The target is a YmaF family protein from Orenia metallireducens, possibly a single domain of it. Its binding site combines strands bearing histidine, tyrosine and isoleucine with several loops, including a charged stretch near the N-terminus.

Target sequence: MGNYPDDGERPVRDRIYHLHRYRGTTSNEDRHDHNYEAVTGPPIYENNTHYHGYHSTTDVVERHRHSCQGRTGPAIPNLLGHTHILDGKTEFEDNHRHSYQSKTSNPIIKISNKD

The binder is a helical minibinder of 94 residues that faces this site with helices 1, 3 and 5.

Starting sequence: QSLNELVDRLFKIAKYLLKNRSEDPKIIREFLRVWVQAMKNSNPQDQNQLALLIIKIRQKKPSFLKEMKKVIKEASPEDAAILRIYYERLKLIQ

Modelled complex:
């Protein structure tokens, strides 16, 4: 196969990458929950798979909101590409936090506009 | 033709196909010919990205499989083998 990273060629990943949309509702804590919906960052390649960072805020409920940030689980293949699981806890805000779990969309392909 | 030149050409064709509603068979077949050369010259991580690209174009172009079958028929044995693997996968997409 040859030495791909050192060949002096720009890899496909510099020109095409993907993101994922995610959405869900947090656990019910302190008598309320929050909705979230956002898009992940680009792929992080590790361990013969990849992950995505994410950082977003929930909607405002009971006069506050929380941050959701972290890293997805590894890619889960399917016919249209793959998905990832988000499984985490919000940042602490207003004396509590929530847990969340959701599965991303399939990939949203981005093509670089540079020459 | 270098890998950078192949990728530049591929992305221009892909952007055109994704932007326009027409299903020009010559342009679809040209995409497939460049795509298979890009696959042959890419590491596995880049091949995964190219796979996502062909899936997306297949979803947008109802005649894609018809044109792909024509390209397979005329391709070298090596190129046809690669295209046939993806043809079978793409057939499963509704």
């Amino acid at each position: 196969m040859g030495n791909y990273p050192d060949d002096g060629e720009r890899p496909v990943r510099d020109r095409i990458y993907h993101l994922h949309r995610y959405r869900g509702t947090t656990s019910n804590e302190d008598r309320h929950d929050h909705n979230y919906e956002a898009v992940t960052g680009p792929p992080i390649y590790e361990n013969n798979t990849h992950y995505h960072g994410y950082h977003s805020t929930t909607d405002v409920v009971e006069r506050h909101r929380h941050s959701c940030q972290g890293r997805t689980g590894p890619a889960i293949p399917n016919l249209l590409g793959h998905t990832h699981i988000l499984d985490g806890k919000t940042e602490f805000e207003d004396n509590h936090r929530h847990s969340y779990q959701s599965k991303t969309s399939n990939p949203i392909i981005k093509i670089s506009n540079k020459d | 033709q270098s890998l950078n030149e192949l990728v530049d050409r591929l992305f221009k064709i892909a952007k055109y196909l994704l932007k326009n509603r027409s299903e020009d068979p010559k342009i679809i077949r040209e995409f497939l010919r460049v795509w298979v050369q890009a696959m042959k010259n890419s590491n596995p991580q880049d091949q995964n990205q190219l796979a996502l690209l062909i899936i997306k174009i297949r979803q947008k172009k109802p005649s894609f499989l018809k044109e792909m079958k024509k390209v397979i028929k005329e391709a070298s044995p090596e190129d046809a083998a690669i295209l046939r693997i993806y043809y079978e996968r793409l057939k499963l997409i509704q």

All structures and outcomes here are computed predictions, and none has been tested experimentally. Each candidate is built on the best design so far, the baseline, and compared with it.

The first candidate is Q49->E, in helix 3, and it is predicted to perform far better against the target than the baseline. The glutamine hydrogen-bonds to target H18. The glutamate keeps that bond, adds one to target Y45 and lies against target Y17, while helix 1 shifts its contacts toward target P11 and V12. A carboxylate of the same reach plausibly suits these two hydrogen-bond donors better than an amide does. The edit is carried forward.

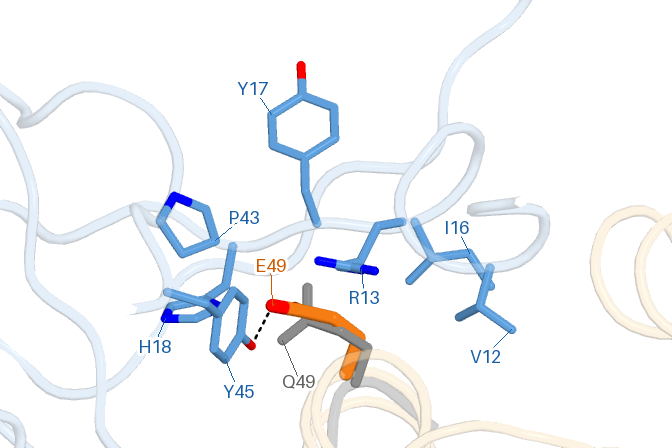
Q49->E near target Y17, H18 and Y45, with the old side chain gray, the new one orange and the target's residues blue. Each close-up shows one of several predicted models, with close polar atoms joined by dashes; some don't hold up in repeat predictions, and the text doesn't count them.

The Q45->P + R58->F + P62->S variant is predicted to bind the target better. Only binder position 45, at the start of helix 3, is in steady contact with the target. Its proline touches target R13 and Y45 as the glutamine did, and adds a backbone hydrogen bond to that tyrosine. Proline often suits a helix's first turn, but the credit cannot be divided among the edits. All three enter the baseline.

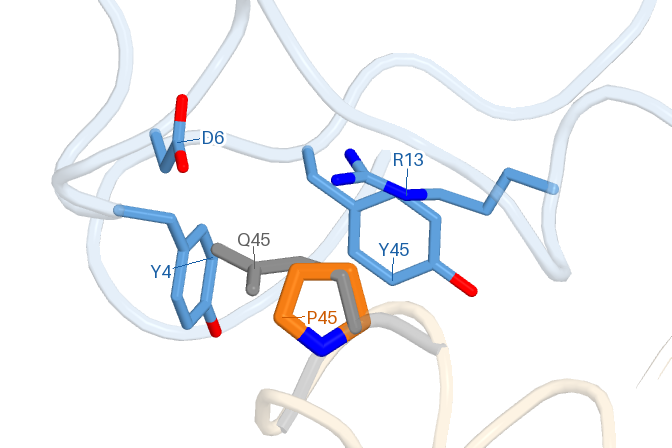
Q45->P with target Y4, D6, R13 and Y45.

Carrying I55->W, in helix 3, the binder is probably much weaker than the baseline. The isoleucine only grazes target L79 and L80. Tryptophan does reach L80, but binder P45 loses its backbone bond to target Y45 and the helix 1 contacts rearrange. I suspect the bulky ring nudges the whole binder out of position.

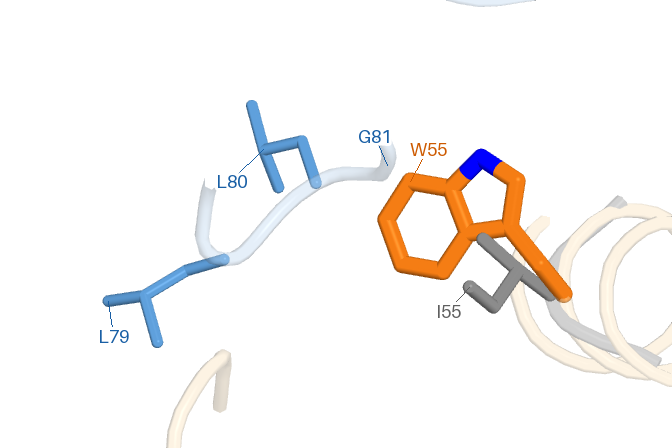
I55->W beside target L79, L80 and G81.

D46->Q appears detrimental to binding in the model. This helix 3 aspartate rests on target V12 and holds target R13 through both a salt bridge and a backbone hydrogen bond. The longer, neutral glutamine makes no lasting contact, and binder P45 also slips off R13. A short acid seems well suited to pinning this loop.

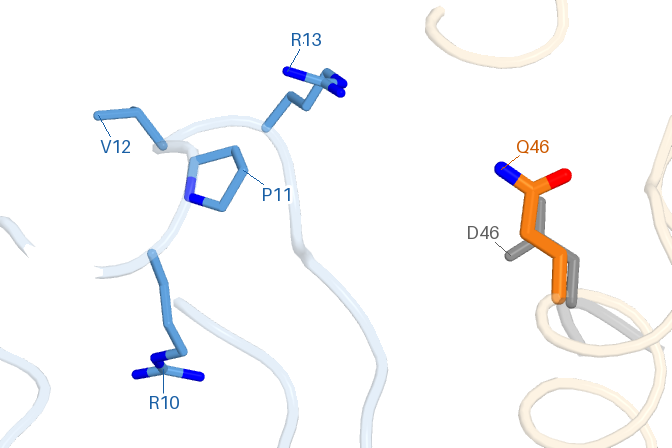
D46->Q against the target loop from R10 to R13.

In the E49->Y variant, the binder's predicted hold on the target is weaker. Tyrosine touches more of the site and still hydrogen-bonds to target H18 and Y45. However, it gives up the charge and the bond to the H18 backbone that glutamate makes in this baseline, and binder P45 loses target Y45. The extra surface apparently does not pay for that polar fit.

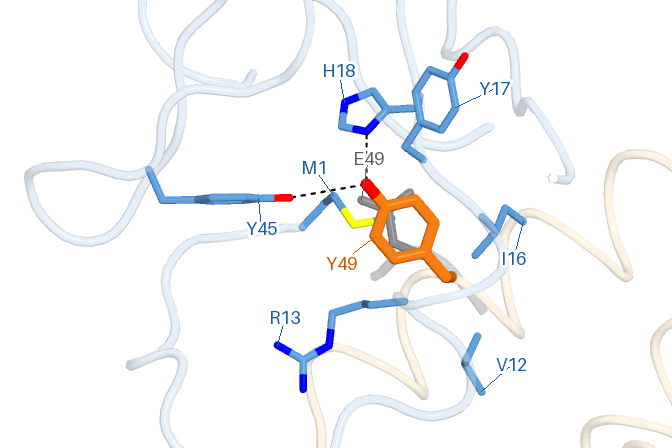
E49->Y among target R13, I16, Y17, H18 and Y45.

Here's my read on N48->P + E49->D + K56->Q, all in helix 3: probably a large loss in affinity. Proline drops the asparagine's hydrogen bond to target Y45 and may distort the helix. Aspartate keeps glutamate's charge but, one carbon shorter, only brushes target H18 and Y45. Glutamine still meets target I109, as lysine did. The first two edits are the likelier causes, though neither is isolated.

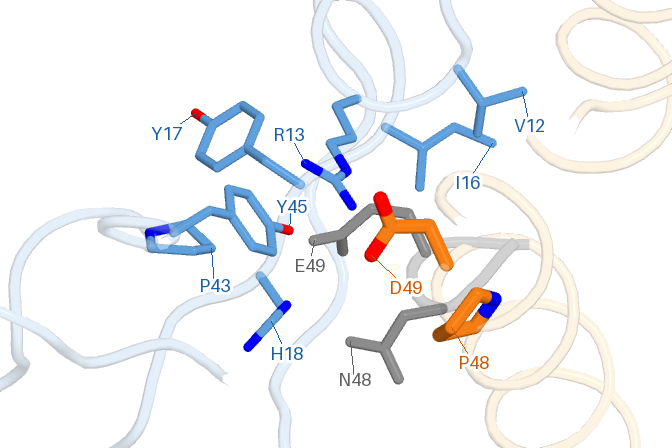
E49->D and N48->P near target Y17, H18, P43 and Y45.

Against the target, the K56->L variant is predicted to perform on par with the baseline. Both side chains lean on target I109 from helix 3. The hydrocarbon stem of lysine presumably already supplies what leucine offers, and the baseline keeps its lysine.

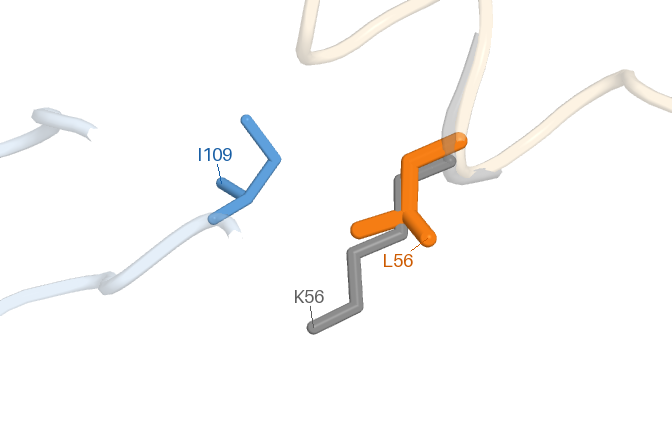
K56->L next to target I109.

The L52->E variant is expected to bind the target far worse. This helix 3 leucine sits among target H18, H82, P107 and I109. With glutamate, the model cannot place the binder reliably, so there are no new contacts to read. The likely problem is burying a charge where a hydrophobic side chain fits.

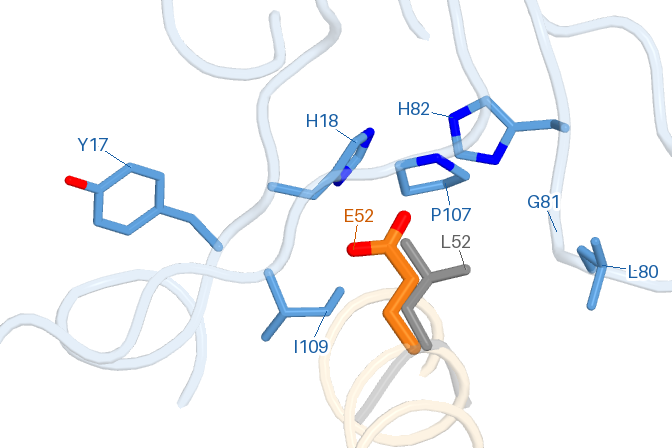
L52->E laid onto the earlier design's pose, among target H18, H82, P107 and I109.

Carrying L50->V + L92->I + I93->S, the binder is probably far weaker than the baseline, and its placement is again uncertain. In the baseline, binder L50 in helix 3 covers target V12. In helix 5, L92 touches target L79, and I93 touches both L79 and L80. Shortening, reshaping and making polar these hydrophobic contacts could each contribute, and this candidate cannot separate them.

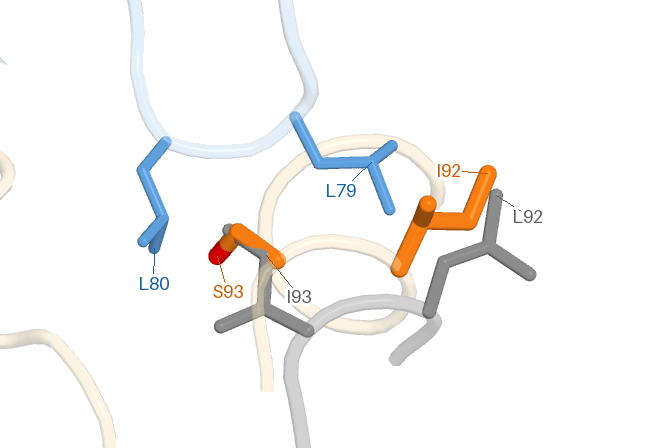
I93->S and L92->I laid onto the earlier design's pose, beside target L79 and L80.

L3->M, near the start of helix 1, appears to harm predicted binding. Leucine rests against target P11, whereas methionine only skims target E9 and V12. The branched side chain may simply sit more securely on the proline ring than a flexible, unbranched one.

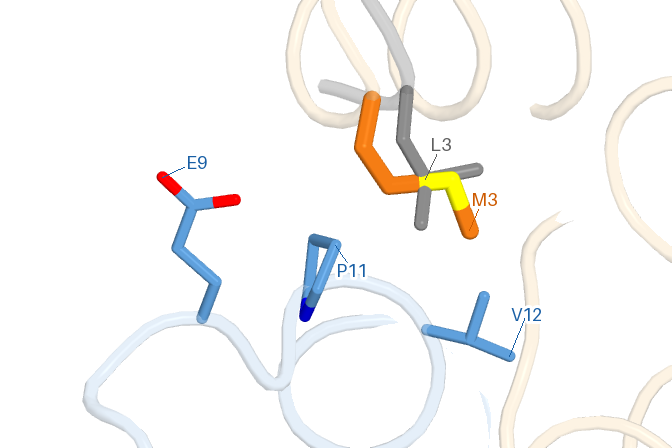
L3->M near target E9, P11 and V12.

In the I93->K variant, the binder's modelled hold on the target is much weaker. Lysine keeps contact with target L79 but loses L80. Elsewhere, binder L3 leaves target P11, and binder P45 and R89 lose hydrogen bonds to the target. The leucine pair seems to want a hydrophobic partner, which would also fit the earlier result with serine here.

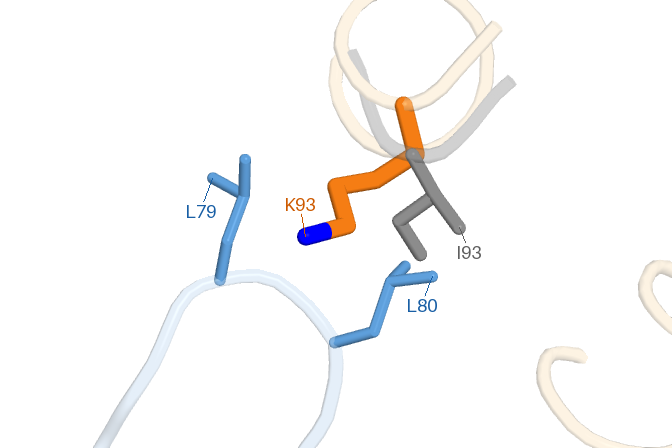
I93->K beside target L79 and L80.

My read on F11->V, in helix 1, is a probable gain in affinity. The phenylalanine contacts target I111 and S112. Valine keeps I111 and trades S112 for target R15 and I16, so the smaller side chain may nestle more neatly between the two isoleucines. The gain comes even though binder R89 loses its hydrogen bond to the backbone of target N78. V11 joins the baseline.

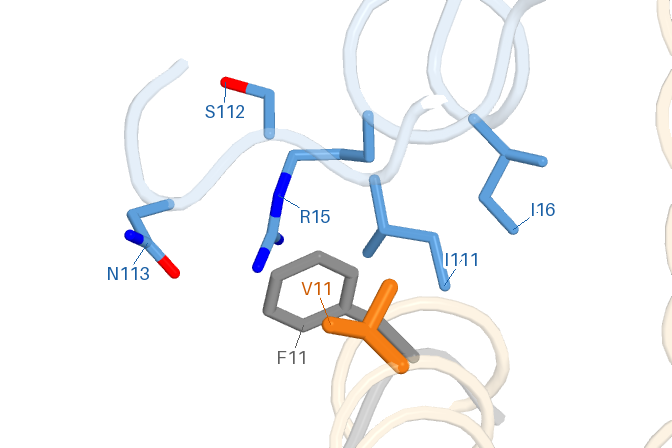
F11->V among target R15, I16, I111, S112 and N113.

The A14->I variant, also in helix 1, is predicted to perform on par with the baseline. Isoleucine makes full contact with target I111, which alanine hardly reaches, and binder R89 gains bonds to the target backbone. But binder K15 loses I111, and binder V7 and E49 each lose a contact. The changes seem to cancel, and the alanine stays.

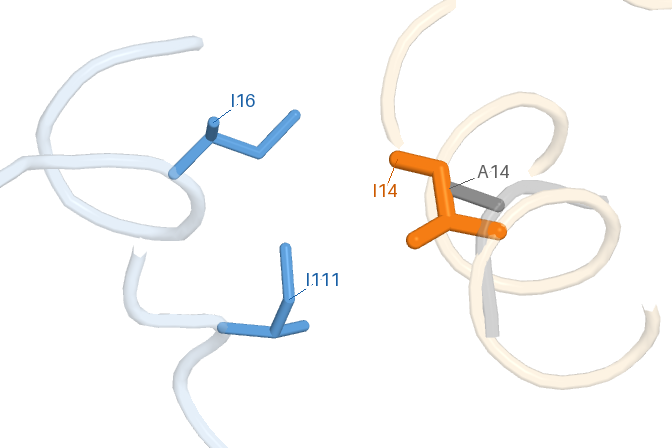
A14->I with target I16 and I111.

The K56->E variant is computed to bind the target about as well as the baseline. Glutamate still touches target I109, although binder L52 no longer does. With a positive, a hydrophobic and a negative side chain all faring alike, charge seems to matter little at this position. The edit is not kept.

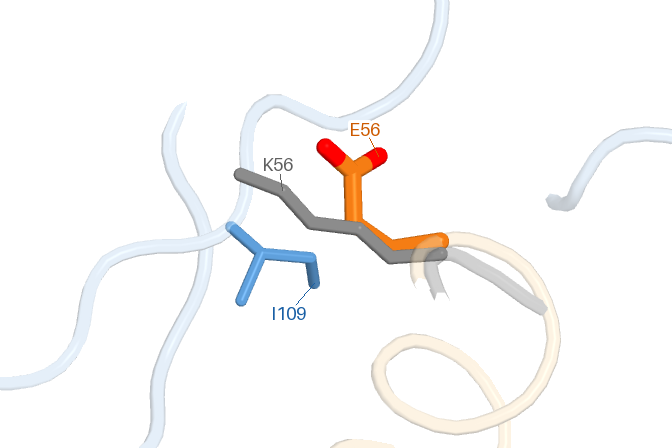
K56->E next to target I109.

Carrying P45->Y, the binder is probably no stronger or weaker than the baseline. Like proline, the new tyrosine touches target Y4, R13 and Y45. It loses the backbone bond to target Y45 but reaches target N48 and hydrogen-bonds to its backbone. That looks like an even trade at a position with room to spare, and proline remains.

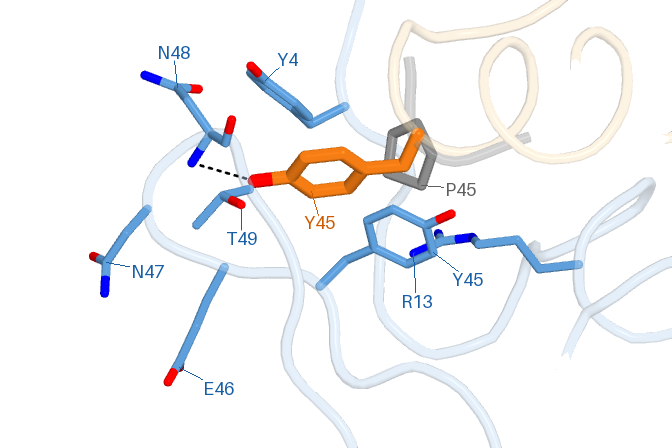
Binder edit P45->Y with target Y4, R13, Y45 and N48.

N4->D + E49->F + L83->M appears strongly detrimental to predicted binding. In helix 1, where asparagine made little contact, aspartate forms a salt bridge with target R15 but sits close to the like charge of target E9. Binder L3 and V7 both lose target P11. Phenylalanine touches target H18 and Y45 but makes none of glutamate's hydrogen bonds, and position 83 in helix 5 stays off the interface. Given the tyrosine result I suspect position 49, though the aspartate may share the blame.

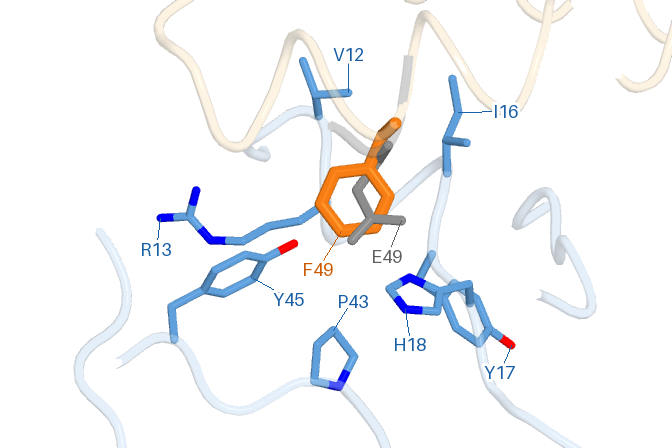
E49->F among target R13, I16, Y17, H18 and Y45.

In the L92->A variant, the binder's predicted hold on the target is essentially unchanged. In this baseline the leucine only grazes target L79, as does the alanine, so there seems little to lose. That makes position 92 a less likely cause of the earlier loss with L50->V + L92->I + I93->S. The edit is not carried forward.

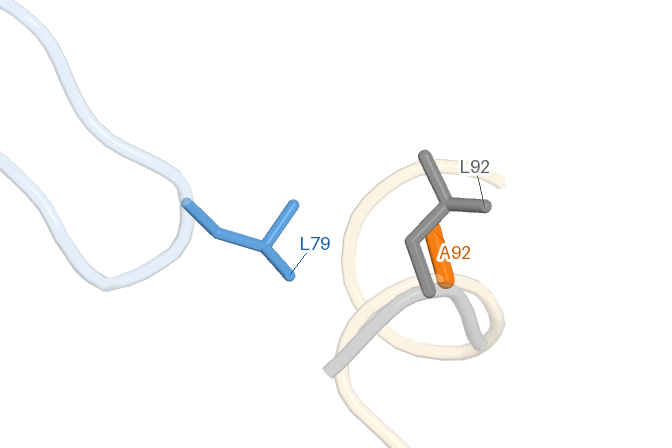
L92->A beside target L79.

The best design overall is the baseline reached with F11->V, which carries F11->V + Q45->P + Q49->E + R58->F + P62->S. It is predicted to bind far better than the starting design, and its interface is modelled with confidence.

Final sequence: QSLNELVDRLVKIAKYLLKNRSEDPKIIREFLRVWVQAMKNSNPPDQNELALLIIKIFQKKSSFLKEMKKVIKEASPEDAAILRIYYERLKLIQ

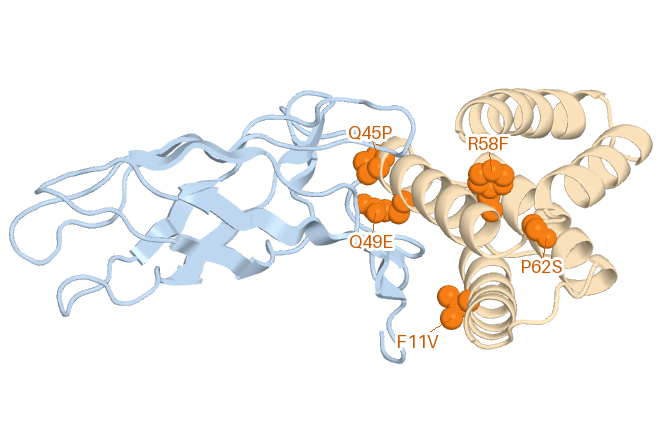
The whole final complex, with the target pale blue, the binder pale orange and the side chains that differ from the start as orange spheres.

For this target, the predictions favor a binder anchored by helix 3. They favor glutamate at binder position 49, long enough to hydrogen-bond to target H18 and Y45, aspartate at 46 to hold target R13, and leucine at 52 among target H18, H82, P107 and I109. On either side, they favor branched hydrophobic residues: leucine at 3 on target P11, a compact valine at 11 between target I16 and I111, and isoleucine at 93 against target L79 and L80. Binder D8, which pairs with target R15, and K15, which bonds to target N113, also contribute contacts but are never varied.

Binder positions 14, 45, 56 and 92 tolerate the single substitutions tried, without predicted gain. The predictions argue against glutamate at 52, lysine at 93, tryptophan at 55, methionine at 3, a neutral amide in place of the acid at 46 or 49, and an aromatic ring at 49. Throughout, they favor a side chain matched to its spot in size and polarity over one that merely touches more of the target.